The target is an SCP2 domain-containing protein.

Target sequence: MDVKKIFEIMPSRYNGGAASKPTVYYFSVGDNKYTVKLGETCEVENGKTVDNANVILKTTDKIFLNMVLHGKLPGPIDIARGKIKTNDPGALQKLREWFDFSQ

Starting antibody Fv, with heavy (HC) and light (LC) chains each numbered sequentially: VH: QVQLVQSGAEVKKPGASVKVSCKAFGYTFTDYLIHWVRQAPGQGLEWVGWINLFNGKTKYAQKFQGRVTMTRDTSISTAYMELSRLRSDDTAVYYCARGKTAISTTILGVWGQGTMVTVSS VL: DIQMTQSPSSVSASVGDRVTIACRASQDISNKLNWYQQRPGKAPQLLIYAANNLESGVPSRFSGSGSGTDFTLTINSLQPEDFATYYCQQYYSSPLTFGGGTKLEIK

Predicted complex (target, then binder):
């Protein structure tokens, strides 16, 4: 399962109602960019469709897939090398809590 | 080859229930949501609700809350809509519909052929 | 709930005519509007999504325009197969709502 597939199925894999307020995420995962609106449902748009997302997450394909598929958080070396950037570090835990990417 | 195939026409008495099926072909069933939309004879389209086929979560239009139940059986790629306490104004063609893509869940790009449900005394 | 109002409710036209169908939303829905065609005895089919994007396989004589509250479906050079009922549908918020439909009849 690759990054494009993860975002494709994101609406069906969202544990609905997890976000108490509508929250807009901007994901930049390698070459893939998505705007995701979370609330009662999950809505996904290609690219950056808002200027003021509440949560921004920029990372590599490898780090993203390890987090969402294997529950593996980035290590200190990856953080130190700037391979993951976010304005909300708790967003990583929310990805694991709010989505079920099991097969 | 993406296709939704629905169960056959039903005739019911007021107060009864009906369960309509919608079998999916040609795509990964659990990646999508299914919407149910009805159309009374000579009338427009009315949204009934949706079901998430992966986890079974549902959203119903308020007018159907308490009378509609949507379920699925992932082993046979089939979604169901059950409507109880039928009234004559429930007479309609009931459609299942899938999003254009798994992301475009509310742009209804794939439709079943419809199931006529007639409620008469 | 967002109410969708279509006008006219019916229109009589000839092959080759240009036909315009209007859809108005009770509030701003951005570009979150779809158009469907329904031929007699058939399920609806997606024509246009996000106000102005033509679905794959739909003839170029169909076009959509508008944003906010006022939207238009235009059919240039009407063909015999275009005699059907047309519905708009908003997807800005739940519940999904449809216009009342516009029946296009042969003159």
């Amino acid at each position: 399962m690759d990054v494009k597939k993860i975002f494709e199925i994101m609406p069906s894999r969202y544990n609905g109602g997890a976000a108490s307020k509508p929250t807009v995420y901007y994901f930049s995962v390698g070459d893939n960019k998505y705007t995701v609106k979370l609330g009662e449902t999950c809505e996904v748009e290609n690219g950056k469709t808002v200027d003021n997302a509440n949560v921004i997450l920029k990372t590599t394909d490898k780090i993203f897939l390890n987090m969402v598929l294997h529950g593996k958080l980035p290590g200190p070396i990856d953080i130190a090398r700037g391979k993951i950037k976010t304005n909300d570090p708790g967003a990583l835990q929310k990805l694991r809590e709010w989505f079920d990417f099991s097969q | 080859q993406v296709q939704l195939v629905q169960s056959g026409a039903e005739v019911k008495k007021p107060g009864a229930s009906v369960k309509v099926s919608c079998k999916a072909f040609g795509y990964t069933f659990t990646d999508y949501l299914i919407h149910w939309v009805r159309q009374a004879p000579g009338q427009g389209l009315e949204w009934v609700g949706w079901i998430n086929l992966f986890n079974g979560k549902t959203k119903y239009a308020q007018k159907f809350q308490g009378r509609v139940t949507m379920t699925r059986d992932t082993s046979i790629s089939t979604a169901y809509m059950e409507l109880s306490r039928l009234r004559s104004d429930d007479t309609a063609v009931y459609y299942c519909a899938r999003g254009k893509t798994a992301i475009s869940t509310t742009i209804l790009g794939v439709w079943g052929q419809g199931t006529m449900v007639t409620v008469s005394s | 709930d967002i109410q969708m109002t279509q006008s006219p409710s019916s229109v009589s036209a000839s092959v080759g005519d240009r036909v315009t169908i209007a859809c108005r939303a009770s509030q701003d829905i951005s570009n979150k509007l779809n158009w469907y065609q329904q031929r007699p005895g058939k399920a609806p089919q997606l024509l246009i999504y996000a106000a102005n994007n033509l679905e794959s396989g739909v003839p170029s004589r169909f076009s959509g325009s508008g944003s906010g509250t006022d939207f238009t479906l235009t059919i240039n050079s009407l063909q015999p197969e275009d005699f059907a009922t047309y519905y708009c549908q908003q997807y800005y918020s739940s519940p999904l709502t449809f216009g009342g439909g516009t029946k296009l009849e042969i003159k």

All structures, and all gains, losses and ties in binding, are computed rather than measured.

## Trial 1

Against the target, the form with HC Phe54→Leu and HC Ile103→Glu is predicted to perform far worse than the starting design, which remains the incumbent. Originally, HC Phe54 rests against target Ser12, Arg13 and Asp100, and HC Ile103 against target Glu8 and Val44. The variant cannot be placed reliably, but a glutamate beside target Glu8 would plausibly be repelled.

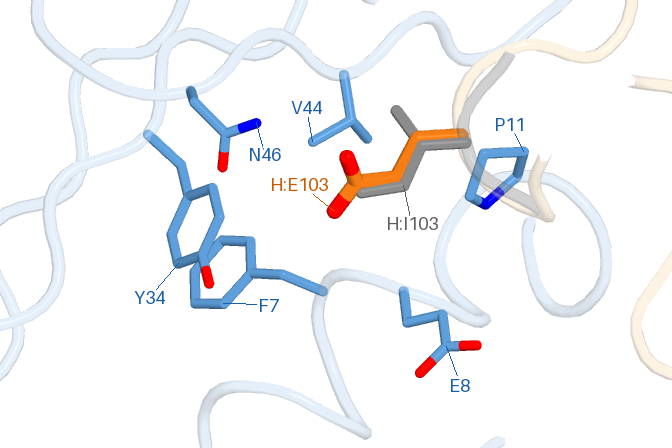
HC Ile103→Glu is overlaid on the earlier pose near target Glu8 and Val44, with the old side chain gray, the new orange and target residues blue. Throughout, dashed lines are the polar contacts of just the one model drawn; the text counts only contacts that most of the models share.

## Trial 2

Carrying HC Asp31→Leu and HC Trp50→His, the binder is expected to attach much less firmly. HC Asp31 forms a salt bridge with target Lys5, and HC Trp50 covers target Thr41. No dependable pose emerges, though leucine cannot keep the bridge and histidine offers less packing surface.

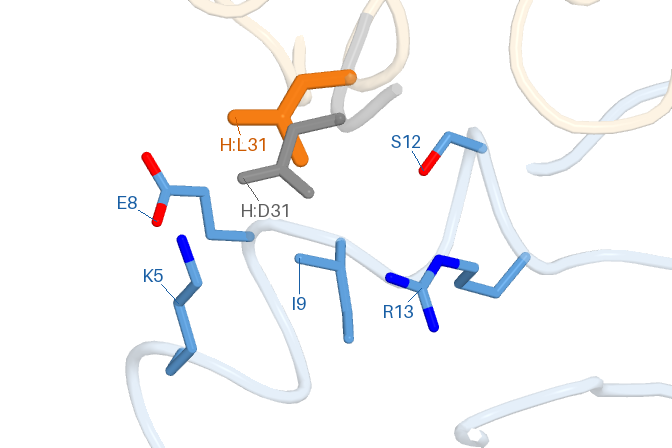
HC Asp31→Leu is shown near target Lys5, Ile9 and Ser12.

## Trial 3

Judged against the incumbent, the variant with HC Phe54→Arg and HC Asn55→Ile has a much looser predicted hold. The arginine hydrogen-bonds to the backbone of target Ser102 and Gln103, and the isoleucine meets target Asn15. However, a positive charge now sits beside target Arg13, and two contacts with target Ser12 disappear. These costs probably outweigh the gains.

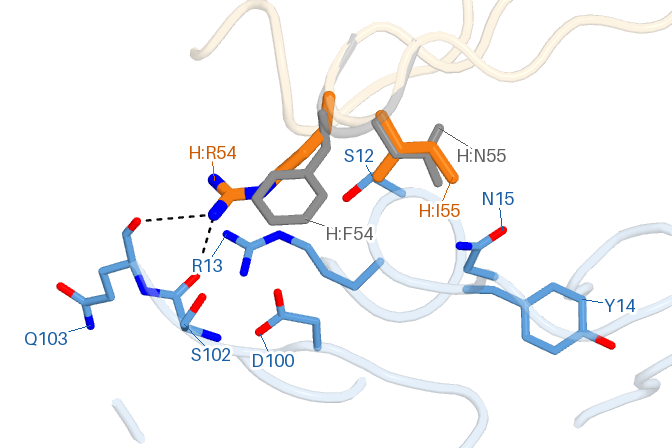
HC Phe54→Arg and Asn55→Ile are shown near target Arg13, Asn15 and Ser102.

## Trial 4

With HC Phe54→Asn and HC Thr105→Val, the variant is predicted to bind less strongly than the incumbent. Valine keeps the contact with target Pro11. Asparagine hydrogen-bonds to the backbone of target Ser12 but no longer reaches target Asp100, suggesting that a new polar bond may not repay lost aromatic packing.

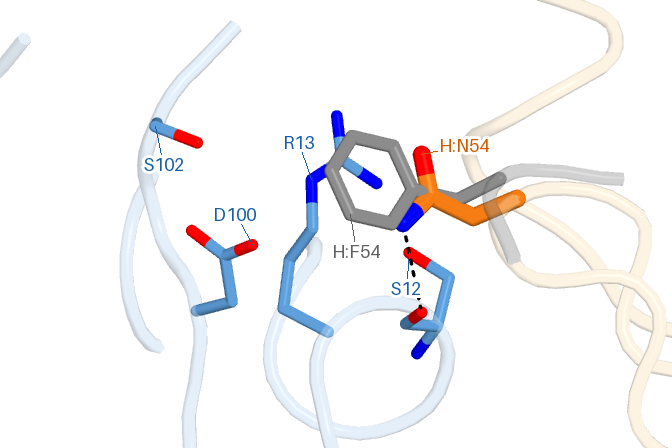
HC Phe54→Asn is shown near target Ser12, Arg13 and Asp100.

## Trial 5

The edits are HC Leu33→Thr and HC Ala102→Asn, and the computed effect is a much looser hold. In the incumbent, HC Leu33 lies against target Ser12 and HC Ala102 against target Glu8, both helical residues. Without a trustworthy model of the new complex, the cause stays open.

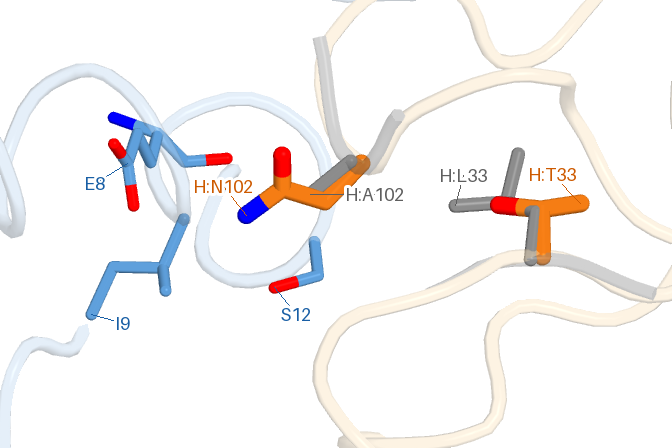
HC Leu33→Thr and Ala102→Asn are shown near target Glu8, Ile9 and Ser12.

## Trial 6

With HC Ile103→Phe and HC Thr105→Val, the modelled interaction is essentially unaffected, and the incumbent stays. The ring adds packing with target Phe7 and Tyr34, and the two edited residues gain backbone hydrogen bonds to target Val44 and Glu43. Meanwhile, HC Asp31, Leu33 and Asn52 lose contacts with target Ser12, which may cancel the benefit.

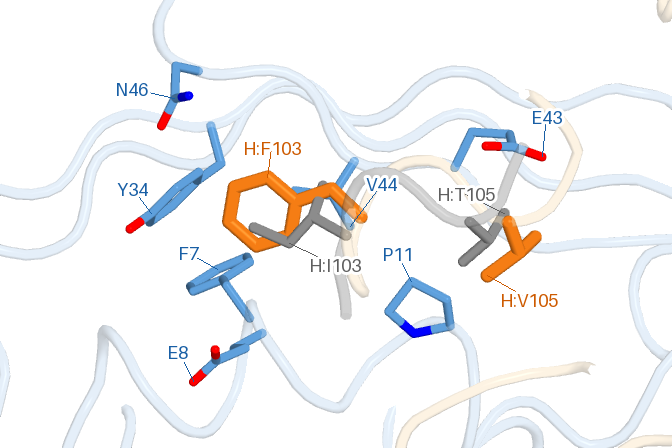
HC Ile103→Phe and Thr105→Val are shown near target Phe7, Tyr34 and Glu43.

## Trial 7

The form with HC Asp31→Asn and HC Ile103→Arg is predicted to perform better than the incumbent, and both edits are carried forward. HC Asn31 trades the salt bridge with target Lys5 for a hydrogen bond to target Arg13. In CDR-H3, HC Arg103 keeps the packing with target Glu8 and Val44 and adds target Phe7. It also hydrogen-bonds to target Asn46 and the backbones of target Glu8 and Val44. A long aliphatic stem with a polar tip seems to suit this mixed surface, although neither edit is tested alone.

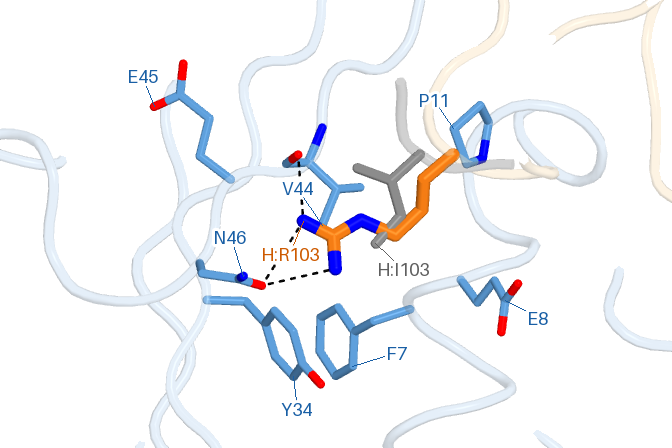
HC Ile103→Arg is shown near target Phe7, Glu8, Val44 and Asn46.

## Trial 8

Carrying HC Asn31→Asp and HC Tyr32→Pro, the binder is expected to attach far less firmly. HC Tyr32 only grazes target Ser12, and the variant has no reliable pose. Since the starting design accommodates aspartate, distortion of CDR-H1 by proline is the likelier cause.

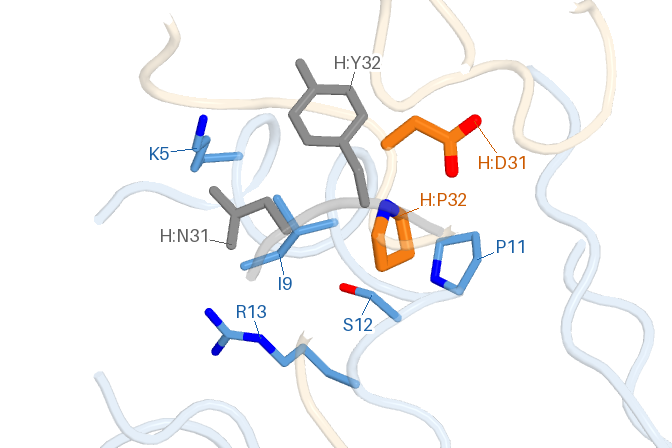
HC Asn31→Asp and Tyr32→Pro are overlaid on the earlier pose near target Ile9, Ser12 and Arg13.

## Trial 9

Compared with the incumbent, the variant with HC Tyr32→Met and HC Arg103→Lys has a looser predicted hold. Methionine, like tyrosine, hardly meets the target. Lysine preserves the packing and the bond to target Asn46, but lacks arginine's side-chain bond to the target Val44 backbone. HC Asn31 also loses its hydrogen bonds, and either loss could contribute.

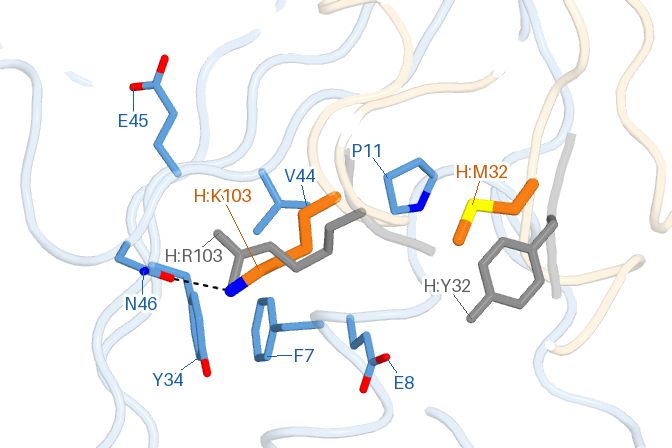
HC Arg103→Lys and Tyr32→Met are shown with target Glu8, Val44 and Asn46.

## Trial 10

With HC Asn31→Leu and HC Ala102→Lys, predicted binding is far weaker than the incumbent's. Leucine still touches target Ile9, but the bonds to target Ser12 and Arg13 vanish. Lysine loses alanine's packing with target Glu8 and Ile9 and forms no salt bridge, suggesting that fit matters more here than complementary charge.

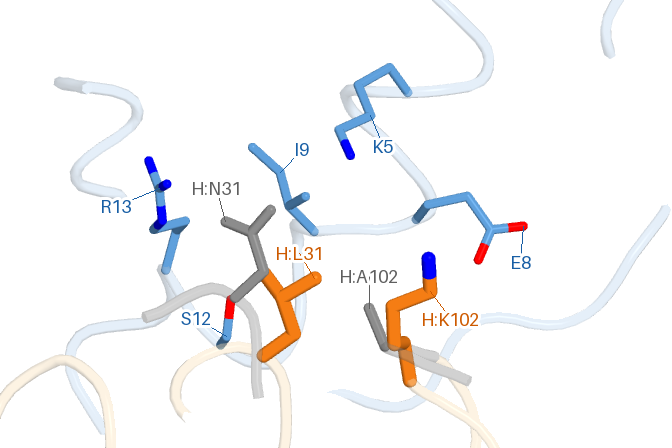
HC Asn31→Leu and Ala102→Lys are shown near target Glu8, Ile9 and Arg13.

## Trial 11

The edits are HC Tyr32→Asn and HC Asn55→Met, and the computed hold is about the same, so neither is kept. HC position 32 remains peripheral, while methionine turns a glancing contact into packing with target Arg13, Asn15 and Asp100. The loss of HC Asn31's hydrogen bonds may offset this.

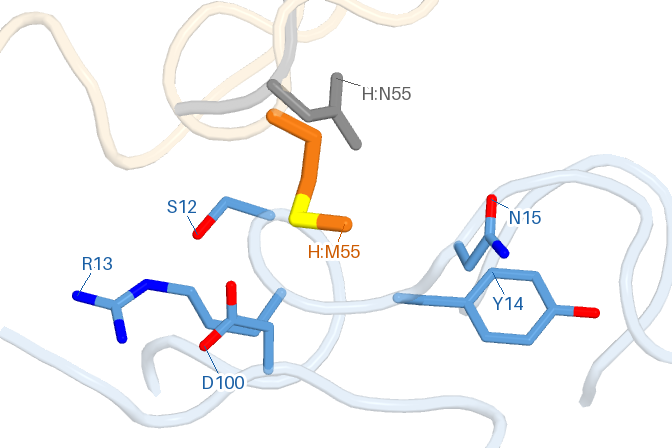
HC Asn55→Met is shown near target Arg13, Asn15 and Asp100.

## Trial 12

With HC Leu33→Asp and HC Phe54→Tyr, the modelled interaction suffers greatly. Tyrosine retains the ring's packing and adds hydrogen bonds to target Asp100 and Ser102. Aspartate, however, gives up leucine's contact with target Ser12, and HC Asn31 and Asn52 also lose contacts there. Replacing a hydrophobic side chain with a charge may be the greater cost.

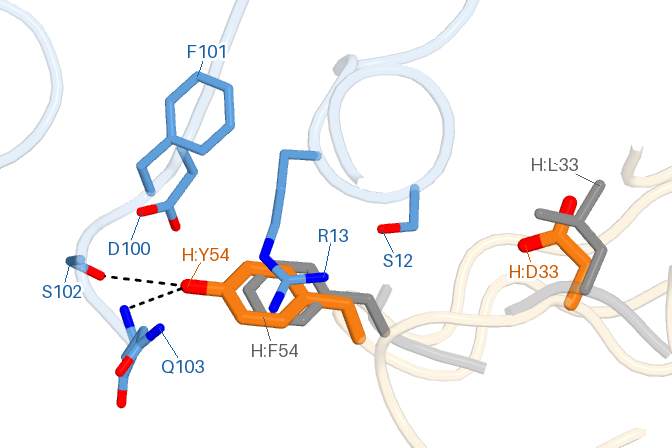
HC Phe54→Tyr and Leu33→Asp are shown near target Ser12, Asp100 and Ser102.

## Trial 13

The form with HC Asn31→Trp and HC Ala102→Ile is predicted to perform far worse than the incumbent. Both original residues touch target Ile9, so bulkier replacements may crowd the helix, but there is no credible pose to confirm this.

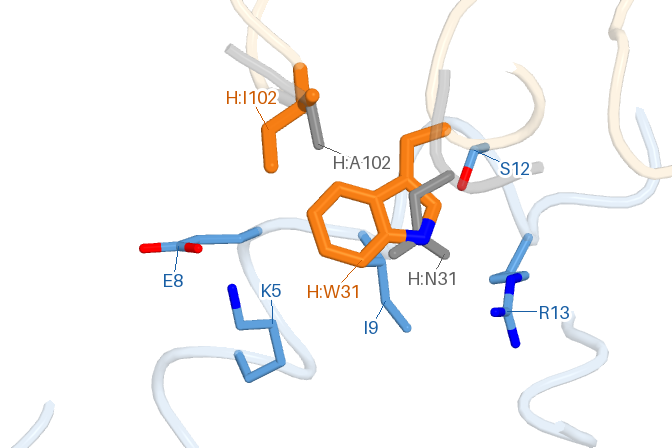
HC Asn31→Trp and Ala102→Ile are shown near target Glu8, Ile9 and Ser12.

## Trial 14

Carrying HC Leu33→Phe and HC Ala102→Asp, the binder is expected to attach much less firmly. Phenylalanine maintains the contact with target Ser12. Aspartate loses target Ile9 and stays against target Glu8, where the two carboxylates probably repel.

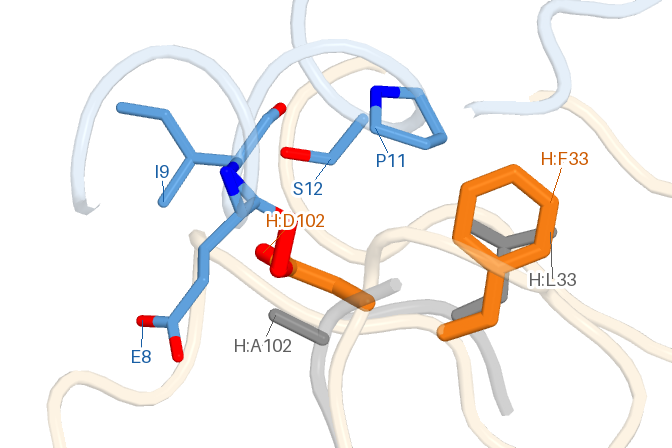
HC Ala102→Asp and Leu33→Phe are shown near target Glu8, Ile9 and Ser12.

## Trial 15

Judged against the incumbent, the variant with HC Asn31→Glu and HC Ala102→Tyr has a far looser predicted hold. Its placement is uncertain, though enlarging two residues that sit against target Ile9 may again cause crowding.

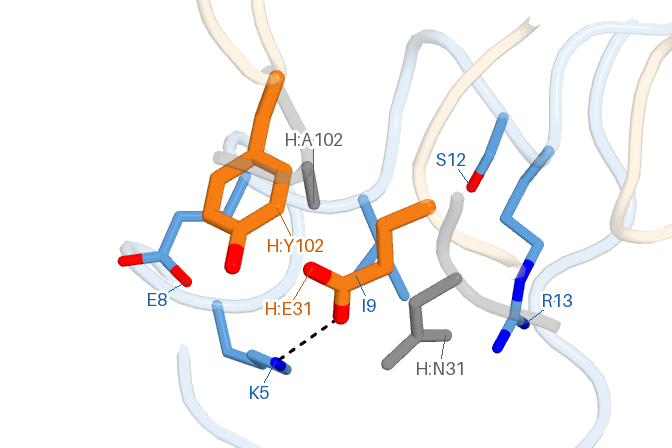
HC Asn31→Glu and Ala102→Tyr are shown near target Glu8, Ile9 and Arg13.

## Trial 16

With HC Lys57→Arg and HC Thr106→Leu, the variant is predicted to bind far more strongly and becomes the incumbent. In CDR-H2, lysine's hydrogen bond to the target Gly16 backbone gives way to arginine's bonds to the backbones of target Asn15 and Glu40. In CDR-H3, leucine lies against target Glu43, where threonine makes no lasting contact. HC Asn55, Arg103 and Thr105 gain hydrogen bonds, while HC Asn31 loses its own. The branched guanidinium group and the added packing may both help, but their shares cannot be separated.

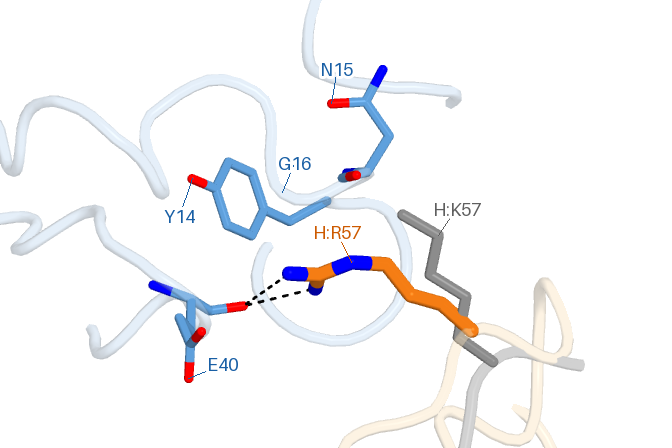
HC Lys57→Arg is shown near target Asn15, Gly16 and Glu40.

## What the target wants

The best design carries HC Asp31→Asn, Lys57→Arg, Ile103→Arg and Thr106→Leu, and is predicted to bind far better than the start, with a confidently modelled interface.

Final sequence: VH: QVQLVQSGAEVKKPGASVKVSCKAFGYTFTNYLIHWVRQAPGQGLEWVGWINLFNGRTKYAQKFQGRVTMTRDTSISTAYMELSRLRSDDTAVYYCARGKTARSTLILGVWGQGTMVTVSS VL: DIQMTQSPSSVSASVGDRVTIACRASQDISNKLNWYQQRPGKAPQLLIYAANNLESGVPSRFSGSGSGTDFTLTINSLQPEDFATYYCQQYYSSPLTFGGGTKLEIK

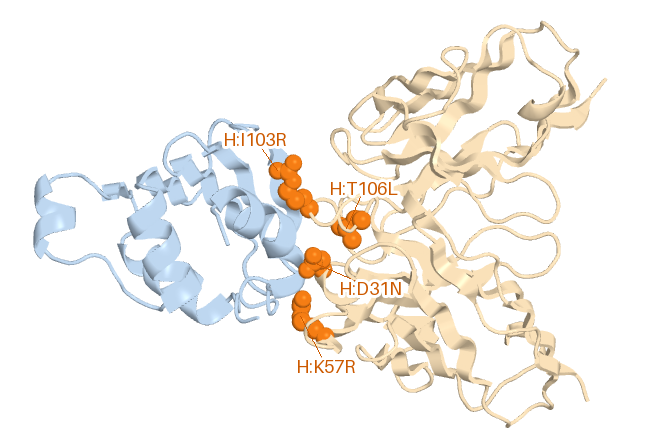
The final complex is shown with the target pale blue, the binder pale orange and side chains that differ from the start as orange spheres.

The predictions favor an interface carried by CDR-H2 and CDR-H3, although paired edits make each preference an inference. Arginine suits HC positions 57 and 103, where it both packs and bonds to the target backbone. HC Thr105 and Leu106 cover target Glu43, and aromatic HC Trp50 and Phe54 supply further packing. HC Asn52 and Asn55 add hydrogen bonds, while HC Lys59 and LC Lys32 pair with target Glu40 and Glu45, respectively.

Against the target helix, the predictions favor a compact polar residue at HC 31, leucine at HC 33 and alanine at HC 102. Every variant replacing HC Leu33, Phe54 or Ala102 fares worse. The models also argue against bulk beside target Ile9, acids beside target Glu8, positive charge beside target Arg13 and proline at HC 32.